# Tuning a minibinder against HypA

The target was the hydrogenase maturation factor HypA from Porcincola intestinalis.

Target sequence: MHEMSTIVRMVNLACEAARREGGGRLRSLSIRVGAMTGILPYYLEKYFPEASKGTPAEGAVLKITEVPVTVSCMDCGTVYEPEKTPGRRCPRCGSIRGRVQTGRELMLDQIELEEVPQETGKDL

Starting minibinder sequence: RRKRIDFTPLATIKLPEPGWYLNILLVRVEDDEGNVRYYLAAQLFYEDEDGNIYFFTYFPLDQ

Here is the predicted structure of the unmutated complex.
């Protein structure tokens, strides 16, 4: 099952981005997961506390957007979901030739970062 | 202090090695003073014959 290694890698990527910005703790981590990846949001959420433990991401809110598979018909340009069409064909022209438009995403979308507080007051 | 970091994919480049790809990302950083800056980053990933995807640490593209 790839979900543990996936969420570990996502946490590592997010923490590296945070480090580039001077460090701090993550308040939230948003990722996009395409349906073609076979990666299940339930297991990403289940493993996230362990994967983030001891990192700047510990305690952050994990947000997951699951992206459905869509394709663009190479013959007529119609965008459709093959899983919802007869024979997985273009609903307009019947073509079997589709270029994947969405569904392969596995990426960071957004991070909310809170820098380590300074001892000075909040006058900014 | 707070920052928001947004990642926007610009392109996916298929590398010569089978199954290897490079995502080019636009990274937008906004601080709590409203200052915005951008940088480009690359994220290396591999897709095996079974469709499993393995991501590697992204790296900022120097300029």
């Amino acid at each position: 099952m790839h979900e543990m290694s996936t969420i570990v890698r996502m946490v590592n990527l997010a923490c590296e981005a945070a480090r580039r910005e001077g460090g701090g703790r993550l308040r939230s981590l948003s990722i996009r997961v395409g349906a073609m990846t076979g990666i299940l949001p339930y297991y990403l959420e289940k493993y996230f506390p362990e994967a983030s433990k001891g990192t700047p991401a510990e305690g952050a809110v994990l947000k997951i957007t699951e992206v459905p598979v869509t394709v663009s018909c190479m013959d007529c340009g119609t965008v459709y979901e093959p899983e919802k069409t007869p024979g997985r064909r273009c609903p307009r022209c019947g073509s079997i030739r589709g270029r994947v438009q969405t569904g392969r995403e596995l990426m960071l979308d957004q991070i909310e970062l809170e820098e380590v507080p300074q001892e000075t007051g909040k006058d900014l | 202090r707070r920052k928001r970091i947004d990642f926007t994919p610009l392109a996916t480049i298929k590398l010569p090695e089978p199954g290897w790809y490079l995502n080019i990302l636009l990274v937008r950083v906004e601080d709590d003073e409203g200052n915005v800056r951008y940088y480009l980053a690359a994220q290396l990933f591999y897709e095996d014959e079974d469709g499993n995807i393995y991501f590697f640490t992204y790296f900022p593209l120097d300029q």

All structures and binding effects described here were predicted by computation, and none was measured.

## Contacts across the binder's strands

The first trial, R2Q/F55H, gave no change in predicted affinity. On the binder's first strand, Gln2 replaced an arginine that sat near the like-charged target Arg27, and formed a hydrogen bond with it. On the fourth strand, His55 gained a hydrogen bond to the backbone of target Leu106 but lost the phenylalanine's contact with Met10. The effects may have been small or may have cancelled. The starting design remained the parent, the best design so far on which each trial was built.

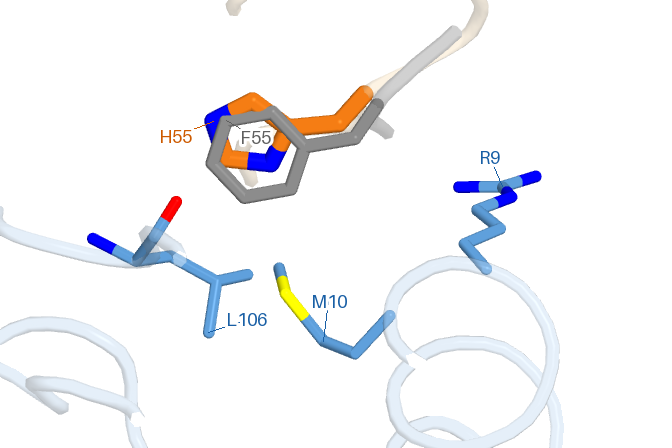
F55H beside target Arg9, Met10 and Leu106, with the old side chain gray, the new one orange and target residues blue. In every panel, a dashed line is a polar contact in that particular model; only those that persist from model to model count as bonds in the text.

With R1H adopted, the binder was predicted to hold the target as before. Histidine kept both the packing and the backbone hydrogen bond that arginine had made with target Glu115. A bond between backbones needs no particular side chain, which may explain the tolerance.

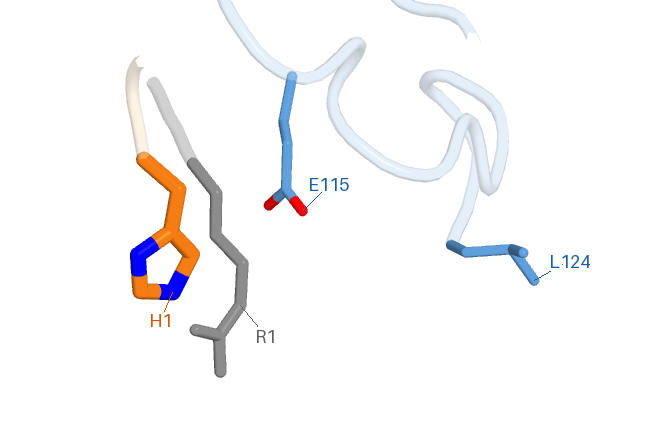
R1H with target Glu115 and Leu124.

Following V29H/Y54T, the modelled complex was far less stable. In the parent, Val29 on the second strand rested against target Glu21, while binder Tyr54 had no consistent partner on HypA. The variant could not be placed reliably on the target, so its contacts offer no explanation, and either substitution could have been responsible.

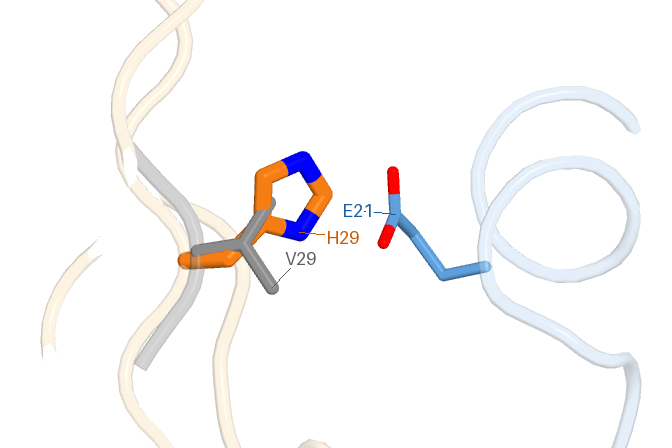
V29H with target Glu21.

Predicted binding, given R37N, stayed level. Arg37 on the binder's third strand had formed a salt bridge with target Glu21, and the shorter, neutral asparagine made no lasting contact. That bridge appeared dispensable, perhaps because binder Lys3 also paired with Glu21.

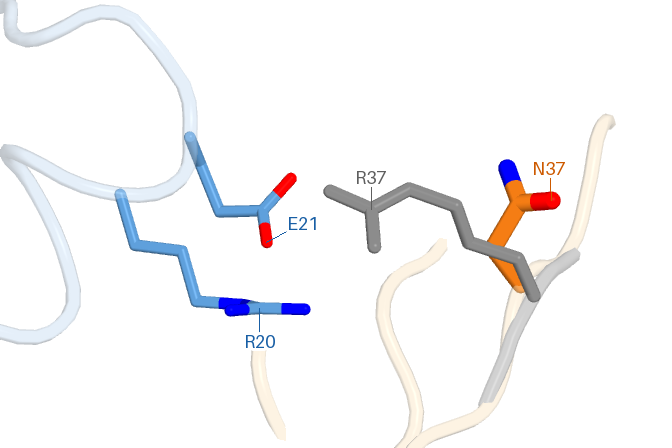
R37N near target Arg20 and Glu21.

Variant D6S/Y58L showed no change in computed affinity. Binder Ser6 preserved the aspartate's hydrogen bond to target Gln110. Leu58 gave up the tyrosine's packing against Leu13, Glu16 and Ala17 on the target helix and made a backbone hydrogen bond to Arg20. The contacts do not make clear why shedding so much packing was tolerated.

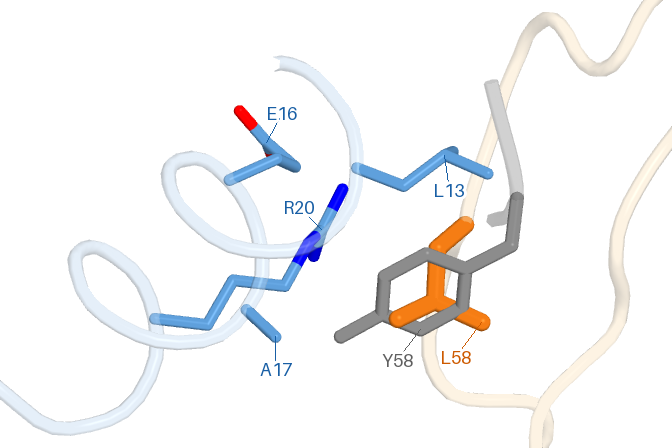
Y58L beside target Leu13, Glu16, Ala17 and Arg20.

Once K3R/E47R was introduced, the binder was expected to bind much as before. Its Arg3 lost the lysine's salt bridge to target Glu21 but hydrogen-bonded to the backbones of Glu21 and Gly23, keeping the main-chain pairing with Leu113. Binder Arg47 only grazed target Thr37, so the charge reversal probably had little to act on.

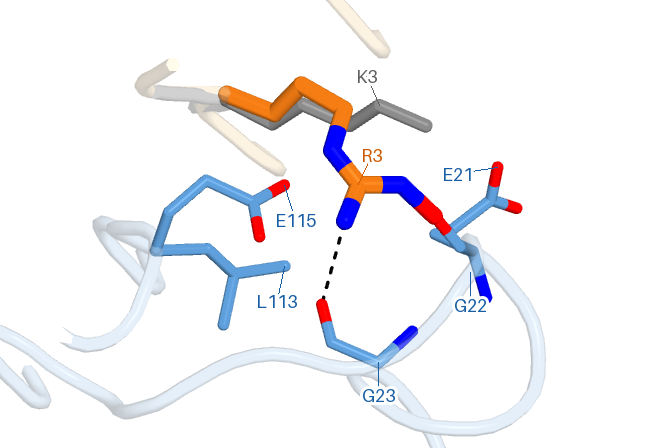
K3R among target Glu21, Gly23, Leu113 and Glu115.

After K3V/D6F, the predicted complex was equally stable. Binder Val3 lost the polar contacts with target Glu21, but lay against Leu113 and Val116 and retained the backbone bond to Leu113. Binder Phe6 leaned on target Gln110 without the aspartate's hydrogen bond. Backbone pairing seemed to matter more here than either side chain, and the starting design was still the parent.

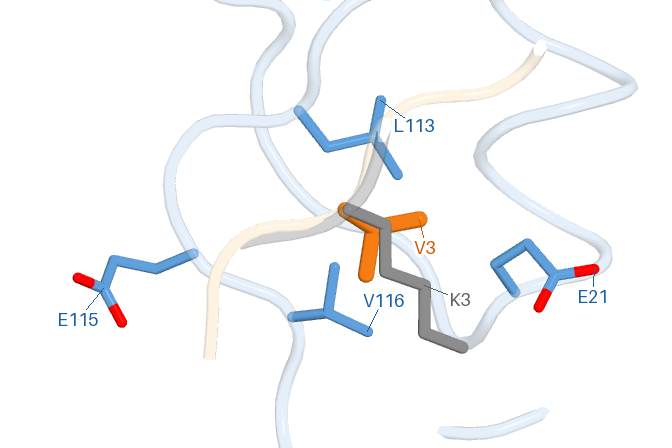
K3V with target Glu21, Leu113, Glu115 and Val116.

## The fourth strand and the target helix

Given F55I alone, predicted binding rose. Binder Ile55 kept the backbone hydrogen bond to target Arg9 and the packing against Met10 and Leu106, and it also packed against Arg9. A compact, branched hydrophobic side chain may fit this spot better than the flat rings of phenylalanine or histidine, and isoleucine is also well suited to a β-strand. This variant became the parent.

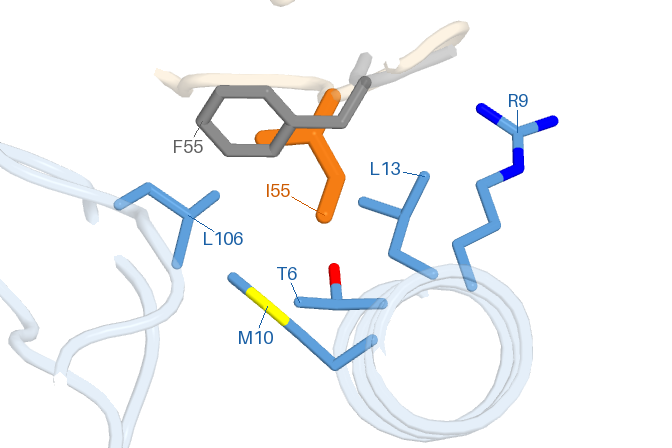
F55I among target Thr6, Arg9, Met10, Leu13 and Leu106.

Variant L25R/I55F brought a loss in predicted affinity. The restored Phe55 only brushed target Arg9, losing the isoleucine's packing and backbone bond. On the binder's second strand, Leu25 had lightly touched target Met107, and arginine found no steady partner. Undoing F55I plausibly contributed, though a cost from the new charge could not be separated out.

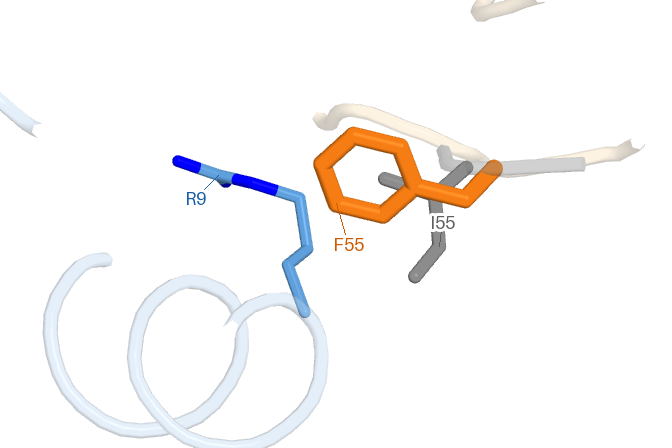
I55F near target Arg9, with the old binder laid onto the new pose.

With I53V/I55F in place, the binder was predicted to bind more loosely. Its Ile53 had packed against target Thr37 and Leu106 and made a backbone hydrogen bond to His2, none of which the smaller valine maintained. Binder Phe55 kept only its packing on target Arg9. Together, the substitutions appeared to loosen the fourth strand's hold.

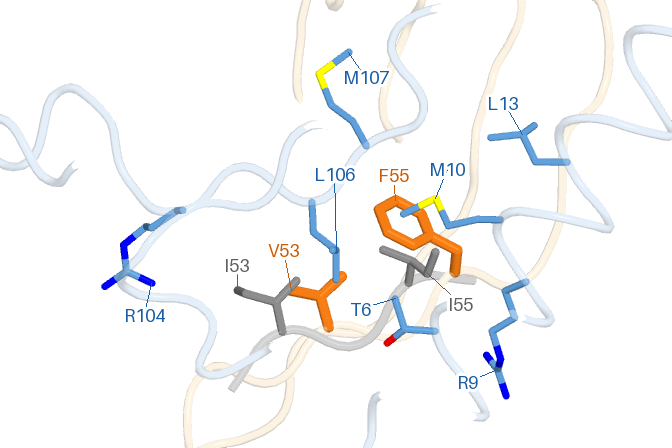
I53V/I55F with target residues including Arg9, Met10, Leu13 and Leu106.

## The first strand and its partner strand

Following D6S, the modelled complex was as stable as the parent's. Binder Ser6 lost the hydrogen bond to target Gln110, although serine had kept it in an earlier trial. Elsewhere, binder Arg4 gained a salt bridge with target Glu112, and binder Ile55 lost its backbone bond to target Arg9. Position 6 again seemed undemanding.

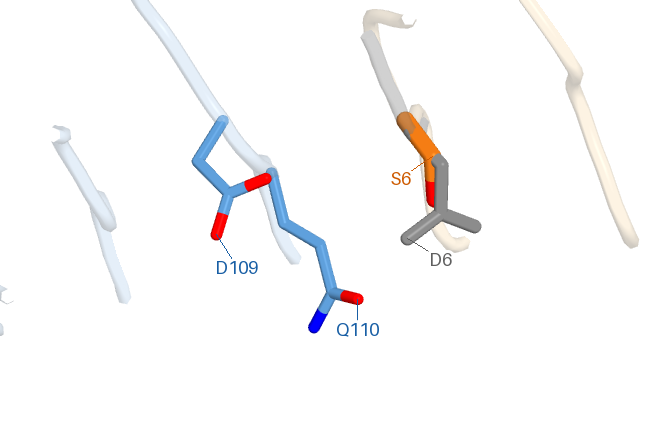
D6S beside target Asp109 and Gln110.

Computed binding stayed level with P9L/Y21D. Binder Pro9 had rested on target Met107, which leucine scarcely reached, and binder position 21 made no steady contact either way. The binder shifted, bringing its Phe7 and Leu25 onto target Leu13 while its Ile5 lost some packing, changes that may have balanced out.

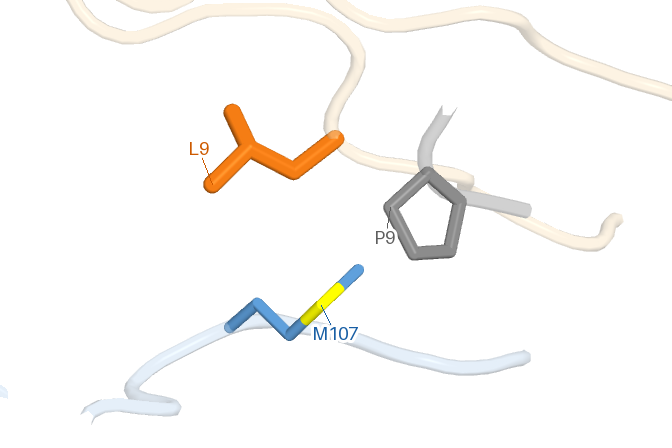
P9L next to target Met107.

## Side chains along both edges of the interface

Variant N52Y/I53V left predicted affinity unchanged. Binder Tyr52 packed against target His2, where asparagine had only skimmed Thr37. Val53 kept contact with target Leu106 but lost the isoleucine's other interactions. Valine was thus tolerated alongside Ile55, which points to I55F in the earlier I53V/I55F loss, unless Tyr52 compensated here.

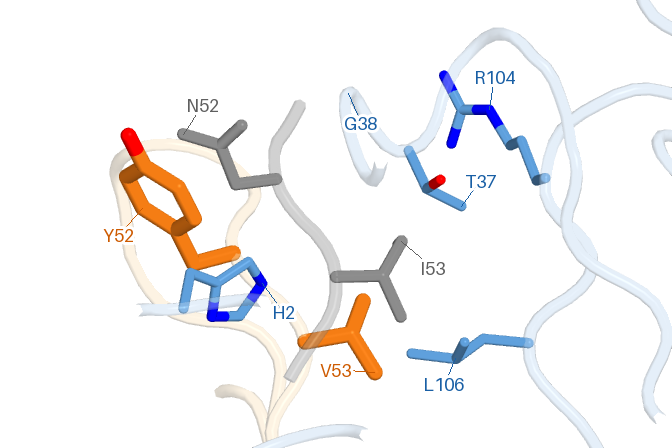
N52Y/I53V with target residues including His2, Thr37 and Leu106.

Carrying Y39H/Y58W, the binder was predicted to bind as before. Its Trp58 covered target Leu13 and Ala17 just as tyrosine had, so the larger ring found no new partner. Binder His39 lost the tyrosine's packing on target Arg20, and the salt bridge from binder Lys3 to target Glu21 also lapsed, with no evident net cost.

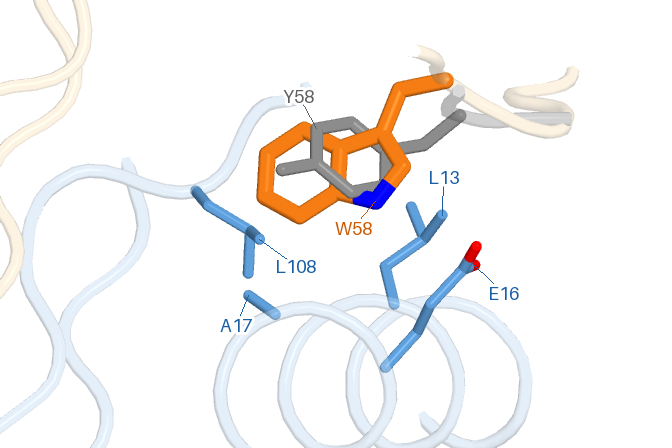
Y58W beside target Leu13, Glu16, Ala17 and Leu108.

Following R2M/A41M, the modelled complex was more stable. Binder Met2 removed the positive charge beside target Arg27 and extended its packing to Glu112, Leu113 and Glu114. Flexible and uncharged, methionine can lie along the carbon stems of charged side chains. Because the earlier variant with neutral Gln2 had brought no gain, this packing may have mattered more than charge relief alone. Binder Met41, on the third strand, lightly touched target Leu13 where alanine had made no steady contact, so it may also have helped. Both substitutions passed into the new parent.

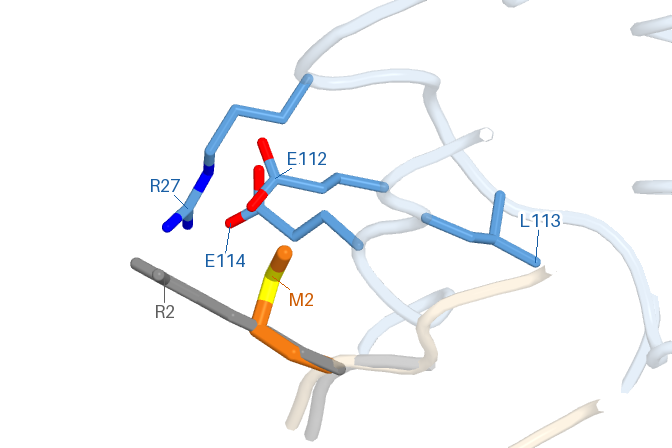
R2M among target Arg27, Glu112, Leu113 and Glu114.

## The fourth strand and the loop beyond it

Given I55F/T57Y, predicted binding dropped. Binder Phe55 retained the backbone bond to target Arg9 and packed against Arg9 and Leu106, but lost Met10. Binder Tyr57 made no lasting contact, whereas threonine had just reached target Leu13. The result fit a preference for isoleucine at 55, though T57Y was never tested alone.

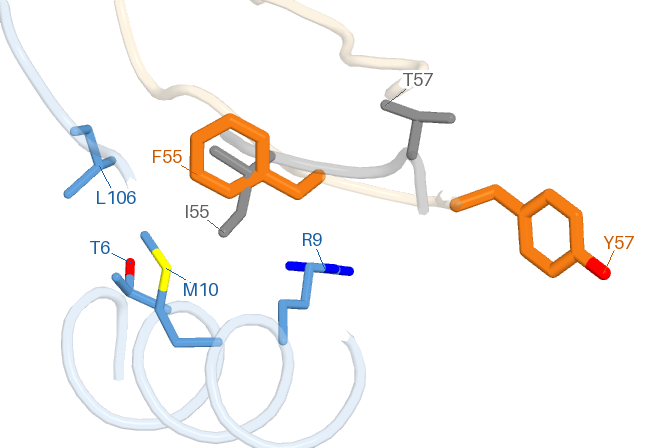
I55F/T57Y with target Thr6, Arg9, Met10 and Leu106.

Variant I55F/F59Y showed a loss in computed affinity. Binder Phe55 made only glancing contact with target Arg9, Met10 and Leu106, and neighboring binder Ile53 came away from Leu106. In the binder's loop, neither phenylalanine nor tyrosine at 59 engaged the target steadily, making position 55 the likelier cause.

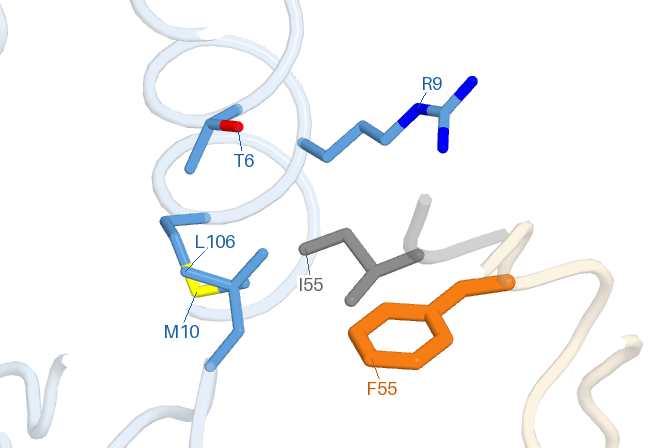
I55F beside target Thr6, Arg9, Met10 and Leu106.

Once Y21I/F59Y was adopted, the binder was predicted to bind more tightly. Its pose shifted, and Tyr59 now lay against target Arg20 and hydrogen-bonded to the backbone of Glu16, as tyrosine's hydroxyl allows. Binder Ile21 lost the tyrosine's faint contact with target Arg104, while binder Ile5 and Phe7 settled onto target Ala17. Tyr59 had found no partner in the previous trial, so its contacts may depend on Ile21, Ile55 or the new pose. Both substitutions were kept.

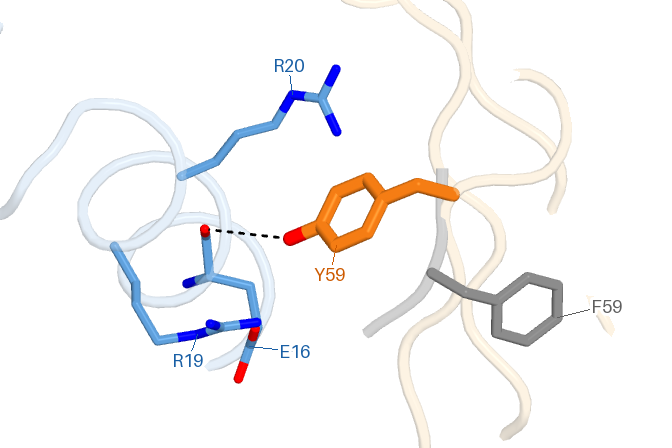
F59Y near target Glu16, Arg19 and Arg20, with the old binder laid onto the new pose.

## What HypA wants from a binder

The best design combined R2M/Y21I/A41M/F55I/F59Y. Its predicted binding was far better than that of the starting design, and its interface was modelled with confidence.

Final sequence: RMKRIDFTPLATIKLPEPGWILNILLVRVEDDEGNVRYYLMAQLFYEDEDGNIYIFTYYPLDQ

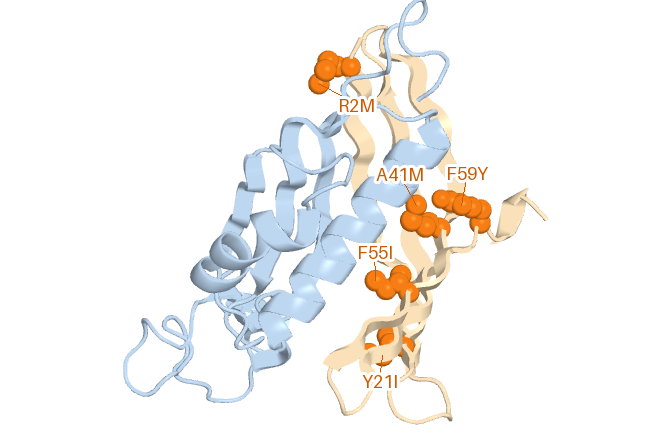
The whole final complex, with the target pale blue, the binder pale orange and side chains that differ from the start as orange spheres.

The predictions favored a first strand that paired with HypA's own, with backbone hydrogen bonds from binder positions 1, 3, 5 and 7 to target Glu115, Leu113, Ile111 and Asp109. Binder Ile5 and Phe7 added hydrophobic packing against target Ala17 and Ile111, though neither was ever varied. Binder positions 1, 3 and 6 accepted different side chains, while the best design placed an uncharged methionine at position 2, beside target Arg27.

Along the target helix, the clearest predicted preference was for branched, aliphatic Ile55, the only substitution to give a gain when tested alone. Its partners depended on the pose: in the final complex it packed on target Asn12, with binder Ile53 against target Ser5 and Val8. Binder Met41 covered target Glu16 and Ala17, and binder Tyr59 offered a ring and a hydrogen bond donor to target Arg20 and Glu16. The evidence supported Met41 together with Met2, and Tyr59 together with Ile21.

The predictions argued against restoring Phe55, since every variant that did so lost ground, and strongly against the V29H/Y54T pair. Trading individual salt bridges or side-chain hydrogen bonds generally made little difference. What they favored was intact backbone pairing, supported by well-fitted, largely nonpolar side chains against the target's strands and helix.